The target is an ester cyclase from Bacteroidota, possibly a single domain of the protein.

Target sequence: MKKPLLYLLPLASILWSCGGHDPEHDKMMAEHRTMLAADSARHAGMEQMKQAAQRFYDMWMAGKTDGMEEIVGEKFMSHNPIPGITSTGIQQLKDMIALSSSTFTENKVEDMNMTADGDRVIAHYRWKAVNTGSMGEGMPATNKPIDVYSVDILRFENGKVVEHWGYLEEMKMMQQLGMMPGEDPAAKH

Starting minibinder sequence: SEREREFERKKRRAIRALRRLIREVRESPEPNPDFARFLHYLLLKVQSANGTLPSPEEFESLLRLWLRENPDVPDPEALRKLEDFIYHVLSQ

Backbone model:
């Protein structure tokens, strides 16, 4: 229990402090205050990033891009863009959201779990939707539901998302959409 | 770079070949919509490729998995054309 030791002064330390000026005690208390302030700043920064990440997903699931500049940097880049997207910067994200919204409706994010560390958020979540739009030339909507887990990494600069990596259960999604056999048992109901 | 331009040329050629095959399957007198959906998945994988196209071995493995679960074998000519794509277009 090493951390509580900083808050549990021994009786001898109390008497020593009352007996006069103690430079070693003053230094230890200053270092403690510095550590507490740094911890507080780290926690606030992590919560700010998680709040921005939550807005990012709320806007994406709603197919909404108005106001996205408040949480996404102009030089945004996804390392895993939706196939066919060739734009760059924040326009890449807007085009991805537009394409996603034209392809999948009834979007829901469930079981969201965010871990923030340094300048990154890792988001692990369940994505549910229905394929109600064309998935490409000659490929009409299947009208089939999808239900898959995804992991994203969002990197932040100055409180805004500037990089994105995204991975999902690709084979399961393809099976749910009828592009590969071996249907997900949950989709048979 | 020249390597990046060569990759993009190969990728465009592969995309065109798969789109042609998908159209032929869709417009066949006896269309096979399950096979067309499978070919579309292969097209998505080519479109998503960065720096290196999917290997012939990967696509052959996907085809074997698909055939195992689809007892109505596709038109033999369509299947032959897919095998030609895997071993001649992807390997270029």
């Amino acid at each position: 229990m090493k951390k509580p030791l900083l808050y549990l002064l021994p009786l001898a330390s109390i008497l020593w402090s009352c007996g006069g000026h103690d430079p070693e005690h003053d230094k230890m208390m200053a270092e403690h205050r510095t550590m507490l302030a740094a911890d507080s700043a780290r926690h606030a920064g992590m919560e700010q990033m998680k709040q921005a990440a939550q807005r990012f997903y709320d806007m994406w699931m709603a197919g909404k891009t108005d106001g996205m500049e408040e949480i996404v940097g102009e030089k945004f880049m996804s390392h895993n863009p939706i196939p066919g997207i060739t734009s760059t910067g924040i326009q890449q994200l807007k085009d991805m959201i537009a394409l996603s919204s034209s392809t999948f409706t009834e979007n829901k994010v469930e079981d969201m779990n965010m871990t923030a560390d340094g300048d990154r958020v890792i988001a692990h979540y369940r994505w549910k939707a229905v394929n109600t739009g064309s998935m490409g030339e000659g490929m009409p909507a299947t009208n089939k539901p999808i239900d898959v887990y995804s992991v994203d990494i969002l990197r932040f600069e100055n409180g805004k998302v500037v990089e994105h990596w995204g991975y999902l259960e690709e084979m399961k999604m393809m099976q749910q959409l009828g592009m590969m056999p071996g249907e997900d048992p949950a989709a048979k109901h | 770079s020249e390597r990046e331009r060569e990759f993009e040329r190969k990728k465009r050629r592969a995309i065109r070949a798969l789109r042609r095959l998908i159209r032929e399957v869709r417009e066949s007198p006896e269309p096979n919509p399950d096979f067309a959906r499978f070919l579309h998945y292969l097209l998505l994988k080519v479109q998503s490729a960065n720096g290196t196209l999917p290997s012939p071995e990967e696509f052959e493995s996907l085809l074997r998995l698909w055939l195992r679960e689809n007892p109505d074998v596709p038109d033999p000519e369509a299947l032959r054309k897919l095998e030609d794509f895997i071993y001649h277009v992807l390997s270029q």

All structures and changes in binding described here are computed predictions, not measurements.

The first design, R26->E + R37->M + H40->A, pushes predicted binding downward from the starting sequence, which serves as the template until a better design replaces it. In the template, binder R26 lies against target G138, and binder H40 against target G136 and M139. Binder R37 meets target M139, G178 and M179 and hydrogen-bonds to the G178 backbone. The variant cannot be placed reliably on the target. Weaker contact with these loops is a plausible cause, though no single swap can be blamed.

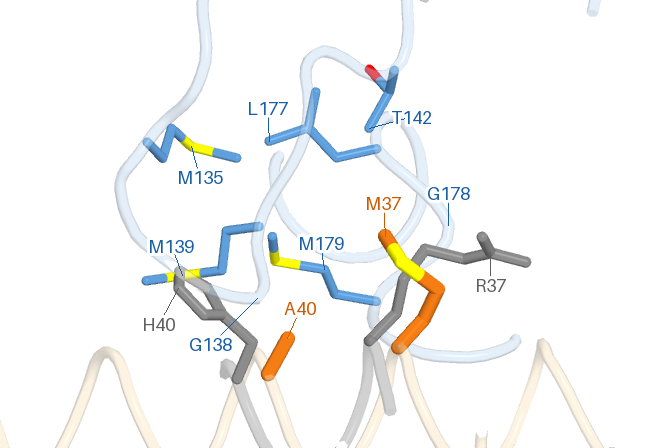
Binder swaps R37->M + H40->A near target M135, G138, M139, T142, G178 and M179, with old side chains gray, new ones orange and target residues blue. Here and below, any dashes link polar atoms that lie close in one sampled model; the text counts only contacts that most of the models share.

In the Q47->K variant, the modelled interaction with the target is strengthened. The glutamine, on binder helix 2, only grazes target P83, whereas the lysine rests on that proline and forms a salt bridge with target E137. Its hydrocarbon stem and charged tip seem well matched to a nonpolar ring beside a carboxylate. Binder R19 also gains a salt bridge to target E137, binder R26 a hydrogen bond to that residue's backbone, and binder H40 a contact with target M135. This design becomes the template.

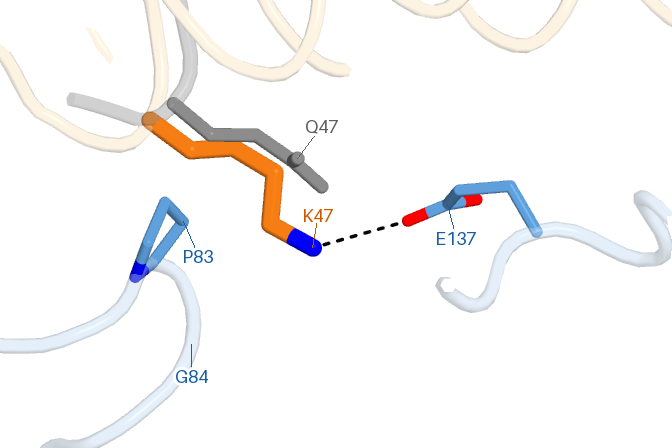
Binder swap Q47->K beside target P83, G84 and E137.

The swap N70->F is predicted to weaken affinity for the target. The asparagine, in a binder loop, brushes target P181, but the phenylalanine finds no lasting partner, and binder H40 loses its contact with target M179. The added hydrophobic surface apparently goes unused, and the swap is dropped.

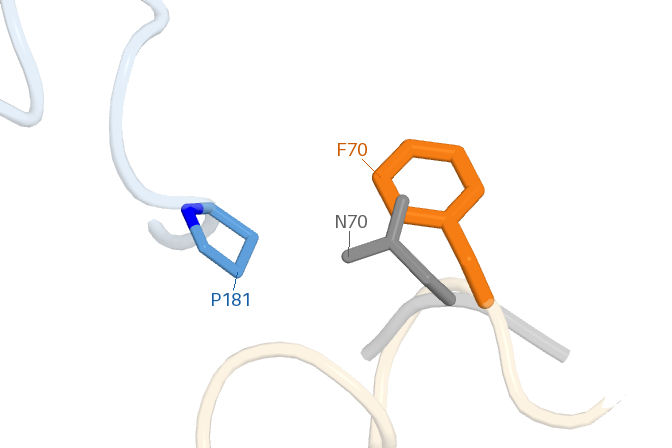
Binder swap N70->F beside target P181.

For the H40->K + L43->Y variant, we would expect binding to be far weaker than the template's. On helix 2, binder H40 hydrogen-bonds to the backbone of target M135 and nestles among M135, E137, M139 and M179, while binder L43 leans on target E137. No dependable arrangement emerges for the variant. Lysine may sit poorly among methionines, or tyrosine may crowd the target loop, but the pair does not separate these possibilities.

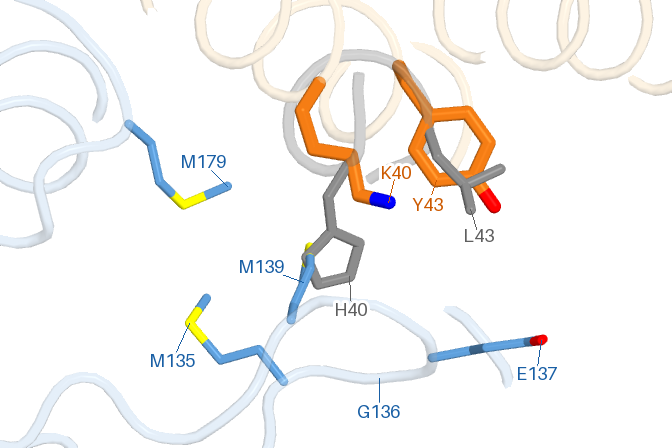
Binder swaps H40->K + L43->Y with target M135, G136, E137, M139 and M179.

Carrying Y41->R, the binder is predicted to bind far worse than the template. This helix 2 tyrosine hydrogen-bonds to target E170 and lies against E170, M174, M179 and M180. Arginine could in principle pair with the glutamate, yet the variant has no well-defined placement. A charged group probably cannot stand in for an aromatic ring surrounded by methionines.

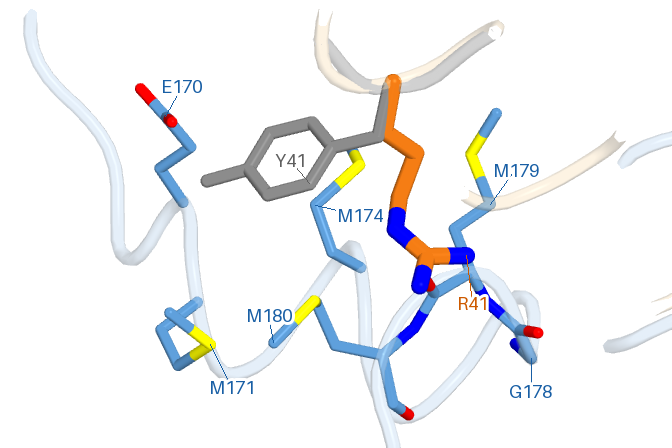
Binder swap Y41->R, overlaid on the template's pose, with target E170, M174, M179 and M180.

Following S48->E, the modelled complex is much less stable. The serine on binder helix 2 makes only glancing contact with target P83, so little is directly lost, but the variant's position becomes uncertain. A longer, negatively charged side chain may lack room here or be repelled by nearby target E170.

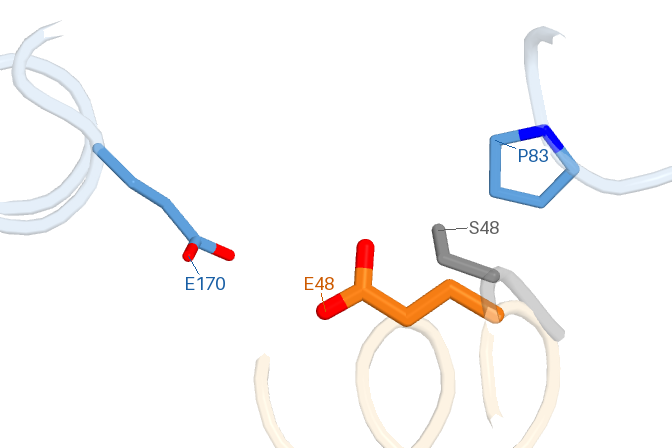
Binder swap S48->E near target P83 and E170.

The swap L43->K pushes predicted binding sharply downward. Binder L43 rests against target E137, so a lysine might seem to offer another salt bridge, but no convincing complex results. That glutamate already pairs with binder R19 and K47, and further positive charge may be worth less than the leucine's nonpolar support.

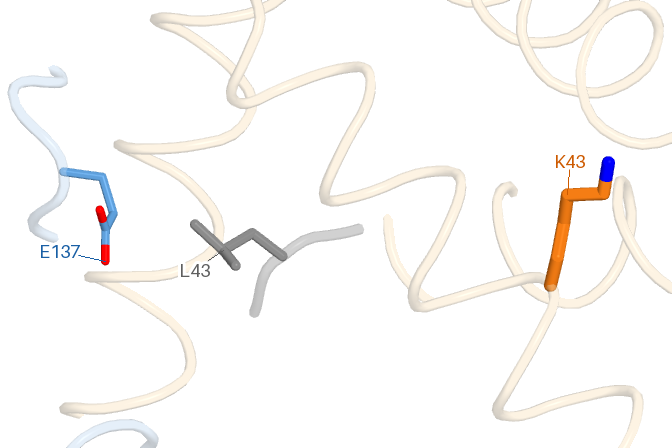
Binder swap L43->K, overlaid on the template's pose, beside target E137.

In the R26->F variant, the computed interaction with the target is greatly weakened. From binder helix 1, the arginine hydrogen-bonds to the backbone of target E137 and covers G138, whereas the phenylalanine keeps no consistent contact. The exposed backbone of this glycine-rich loop seems to favor a long hydrogen-bond donor over a nonpolar ring.

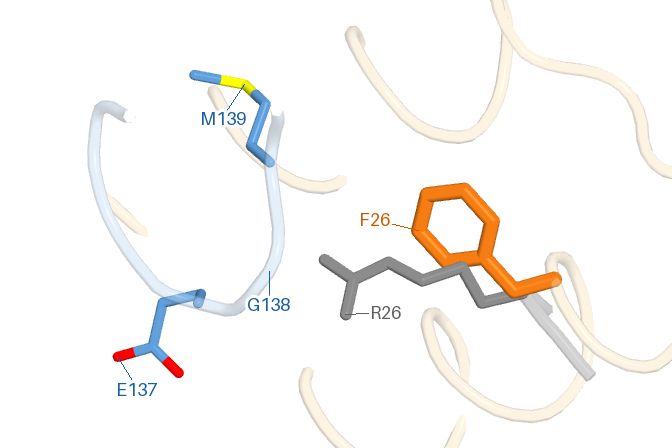
Binder swap R26->F with target E137, G138 and M139.

As for Y41->M, the prediction is a large loss of affinity. Methionine keeps the position hydrophobic, which might suit target M174, M179 and M180, but it lacks both the flat ring and the hydroxyl that bonds to target E170. The variant cannot be positioned with confidence. Together with the arginine result, this suggests that neither polarity nor hydrophobicity alone replaces tyrosine.

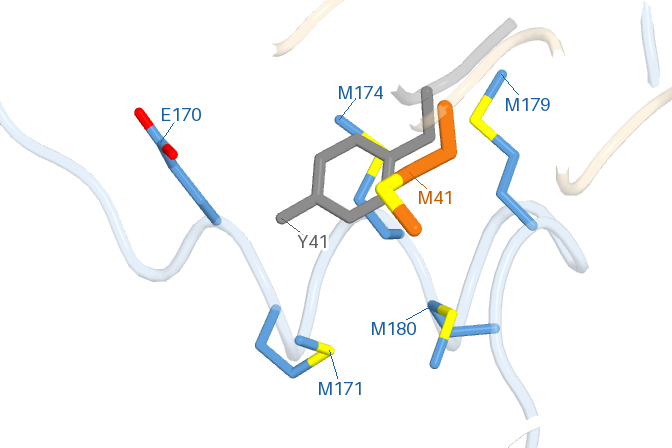
Binder swap Y41->M among target E170, M171, M174, M179 and M180.

For the R19->M + F38->D + E69->K variant, binding is expected to be much weaker than the template's. The swaps remove the salt bridge from binder R19 to target E137, put a carboxylate where binder F38 meets target M180, and reverse the charge of binder E69 beside target P181. The new contacts cannot be read reliably. The first two changes look chemically costly, but their individual effects are unknown.

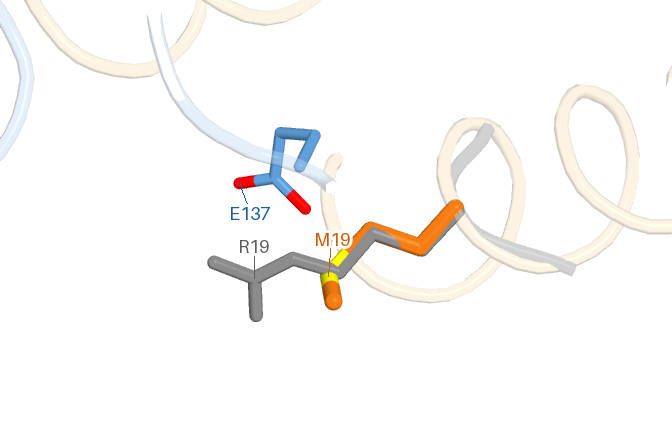
Binder swap R19->M, overlaid on the template's pose, beside target E137.

Carrying R26->A + Y41->L + K47->N, the binder is modelled as binding far worse than the template. Alanine cannot make the arginine's hydrogen bond to the target E137 backbone, leucine cannot make the tyrosine's to target E170, and asparagine has no charge for a salt bridge with target E137. The variant settles into no clear binding mode, and any of these losses could contribute.

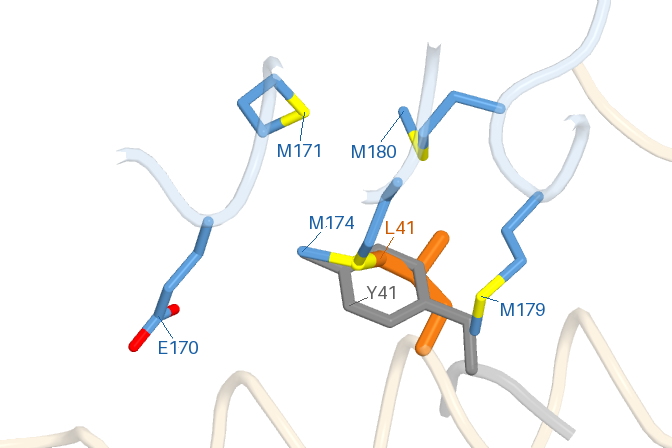
Binder swap Y41->L among target E170, M171, M174, M179 and M180.

Following H40->G + L65->Y + E69->F, the complex is predicted to be far less stable. Binder helix 3 actually gains contacts: Y65 keeps the leucine's contact with target M180, adds P181, and hydrogen-bonds to Q175 and the P181 backbone, while binder F69 extends from target P181 to G182. Binder G40, however, only skims target E137 and M139, without the histidine's bond to M135. Binder R26 also loses its bond to target E137, and binder Y41 its contact with target M179. These losses seem to outweigh the gains, and glycine may also loosen helix 2.

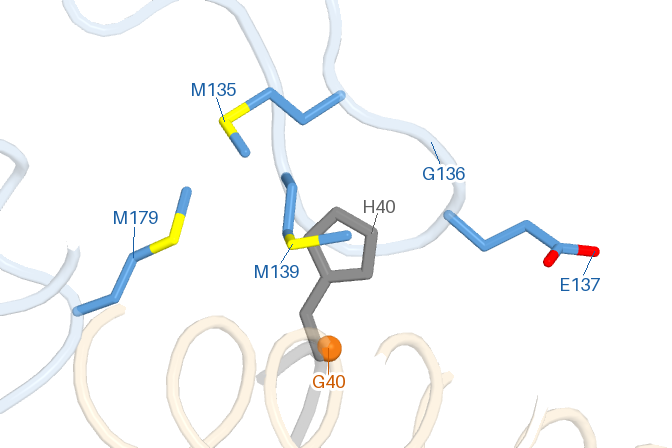
Binder swap H40->G with target M135, G136, E137, M139 and M179.

Taken together, L65->M + R68->E + E69->R pushes predicted binding upward. On helix 3, binder M65 reaches target M171 as well as M180. Binder E68 lightly touches target P185, where the arginine had no regular partner, and binder R69 stretches beyond target P181 to E183 and P185. Meanwhile, binder H40 trades its packing against target M135, E137 and M179 for a hydrogen bond to the E137 backbone. A flexible nonpolar chain among methionines and a positive charge near target E183 could both help, though neither is isolated. All three swaps join K47 in the new template.

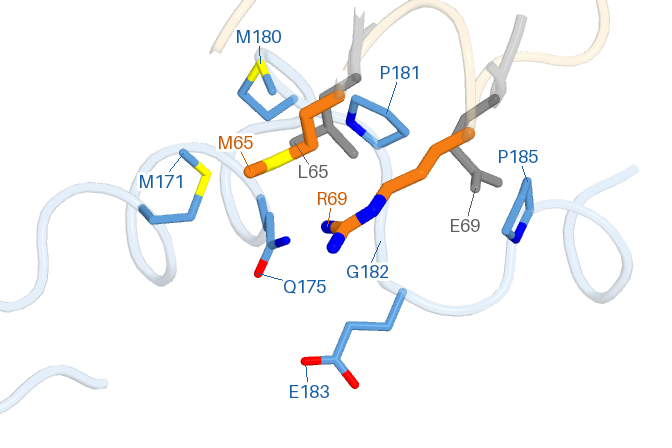
Binder swaps L65->M + E69->R with target M171, M180, P181, E183 and P185.

In the V25->A + N50->Q variant, the predicted interaction is strengthened. Binder position 25, on helix 1, has no persistent target contact with either residue, and at loop position 50 glutamine keeps the asparagine's hydrogen bond to the target H79 backbone. The differences lie elsewhere: binder R19 settles against target E137, and binder R26 and A36 against target M139. Binder R26 and H40 give up backbone bonds to target E137, as does binder R37 to target G178. The binder may be seated slightly differently, but the contacts do not clearly explain the gain. Both swaps enter the template.

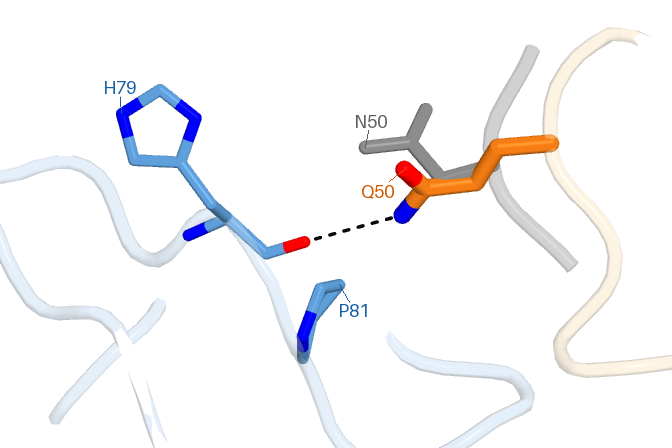
Binder swap N50->Q beside target H79 and P81.

The pair L44->R + L62->I is computed to weaken affinity severely. Binder L44 sits loosely by target P83, M135 and M179, whereas the arginine presses on target P83 and M174 and forms a salt bridge with E170. Binder I62 firms up the leucine's faint contact with target M180. However, binder R26 loses a backbone hydrogen bond to target G138, and both it and binder A36 part from target M139. The new local contacts may come at the expense of the hold on that loop.

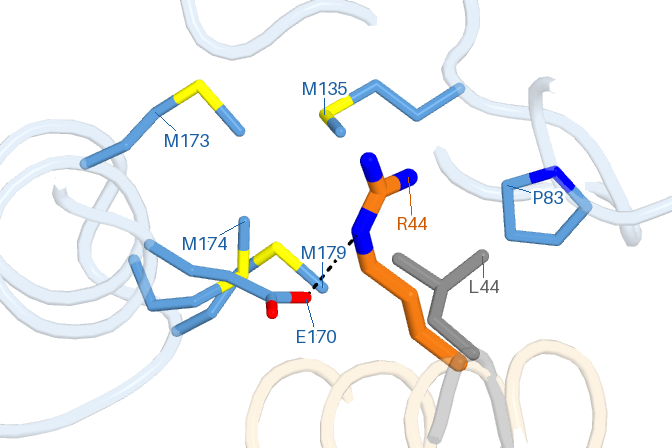
Binder swap L44->R among target P83, M135, E170, M173, M174 and M179.

For the R37->W variant, we would expect far weaker binding than the template's. Binder R37, on helix 2, now lies along target M139, T142 and M179 and hydrogen-bonds to the P140 backbone. With tryptophan, no trustworthy placement is found. The rigid, bulky ring probably cannot thread between the target loops as arginine does.

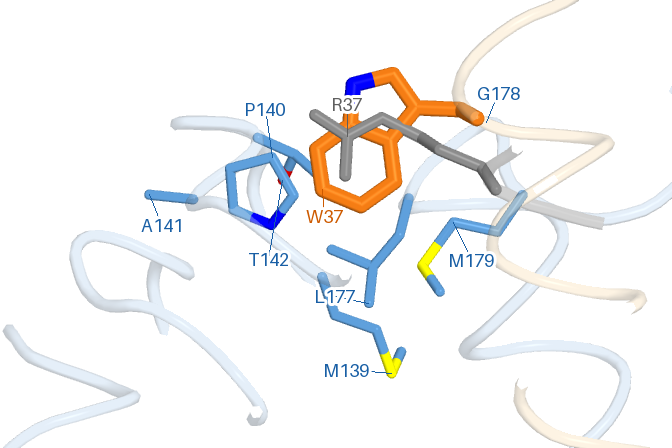
Binder swap R37->W with target M139, P140, T142, G178 and M179.

Carrying R13->E + S48->A + D75->S, the binder is predicted to bind much like the template. Binder positions 13 and 75 make no sustained target contact before or after, and binder A48 grazes target P83 as the serine does. Binder R37 loses its bond to the target P140 backbone without evident net cost. Set against the glutamate result, this suggests that position 48 tolerates a small, neutral residue. The template is unchanged.

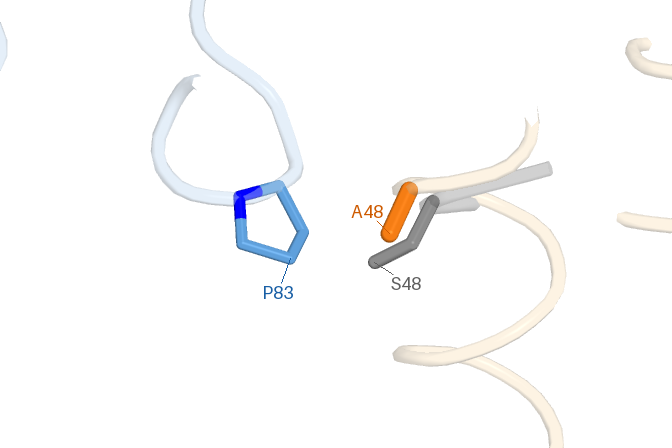
Binder swap S48->A beside target P83.

The best design overall carries V25->A + Q47->K + N50->Q + L65->M + R68->E + E69->R. It is predicted to bind far better than the starting design, and its interface is modelled with confidence.

Final sequence: SEREREFERKKRRAIRALRRLIREARESPEPNPDFARFLHYLLLKVKSAQGTLPSPEEFESLLRMWLERNPDVPDPEALRKLEDFIYHVLSQ

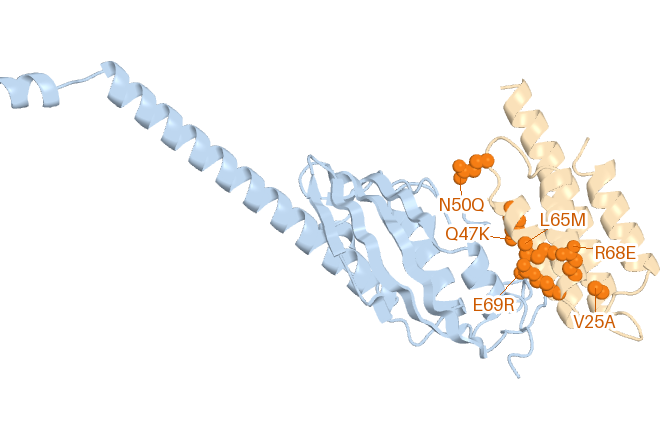
The final complex, with the target pale blue, the binder pale orange and the side chains that differ from the start as orange spheres.

The predictions favor a binder that holds the target's M135–T142 loop together with its methionine-rich surface from E170 to M180. At the loop, they favor positive side chains at binder positions 19 and 47 to pair with target E137, supported by a leucine at binder position 43. Lysine at 47 is the only gain traced to a single swap. Binder R26, R37 and H40 combine hydrogen bonds to the loop's backbone with packing around target M139. On the methionine surface, binder position 41 favors tyrosine, whose ring meets the methionines while its hydroxyl reaches target E170. Nearby, binder F38 covers target M180, and binder K45 pairs with target E170.

At the edges, the favored design places binder Q50 at the target H79 backbone, binder M65 on target M180, and binder W66 and R69 on target P181, with the arginine also forming a salt bridge to target E183. None of these is tested alone. The predictions disfavor aromatic replacements for binder R26, R37 or N70, lysine at 43, glutamate at 48 and, in the combinations tried, arginine at 44 or the loss of H40. Added contacts do not appear to pay when they loosen the binder's hold on the target loop around E137 and M139.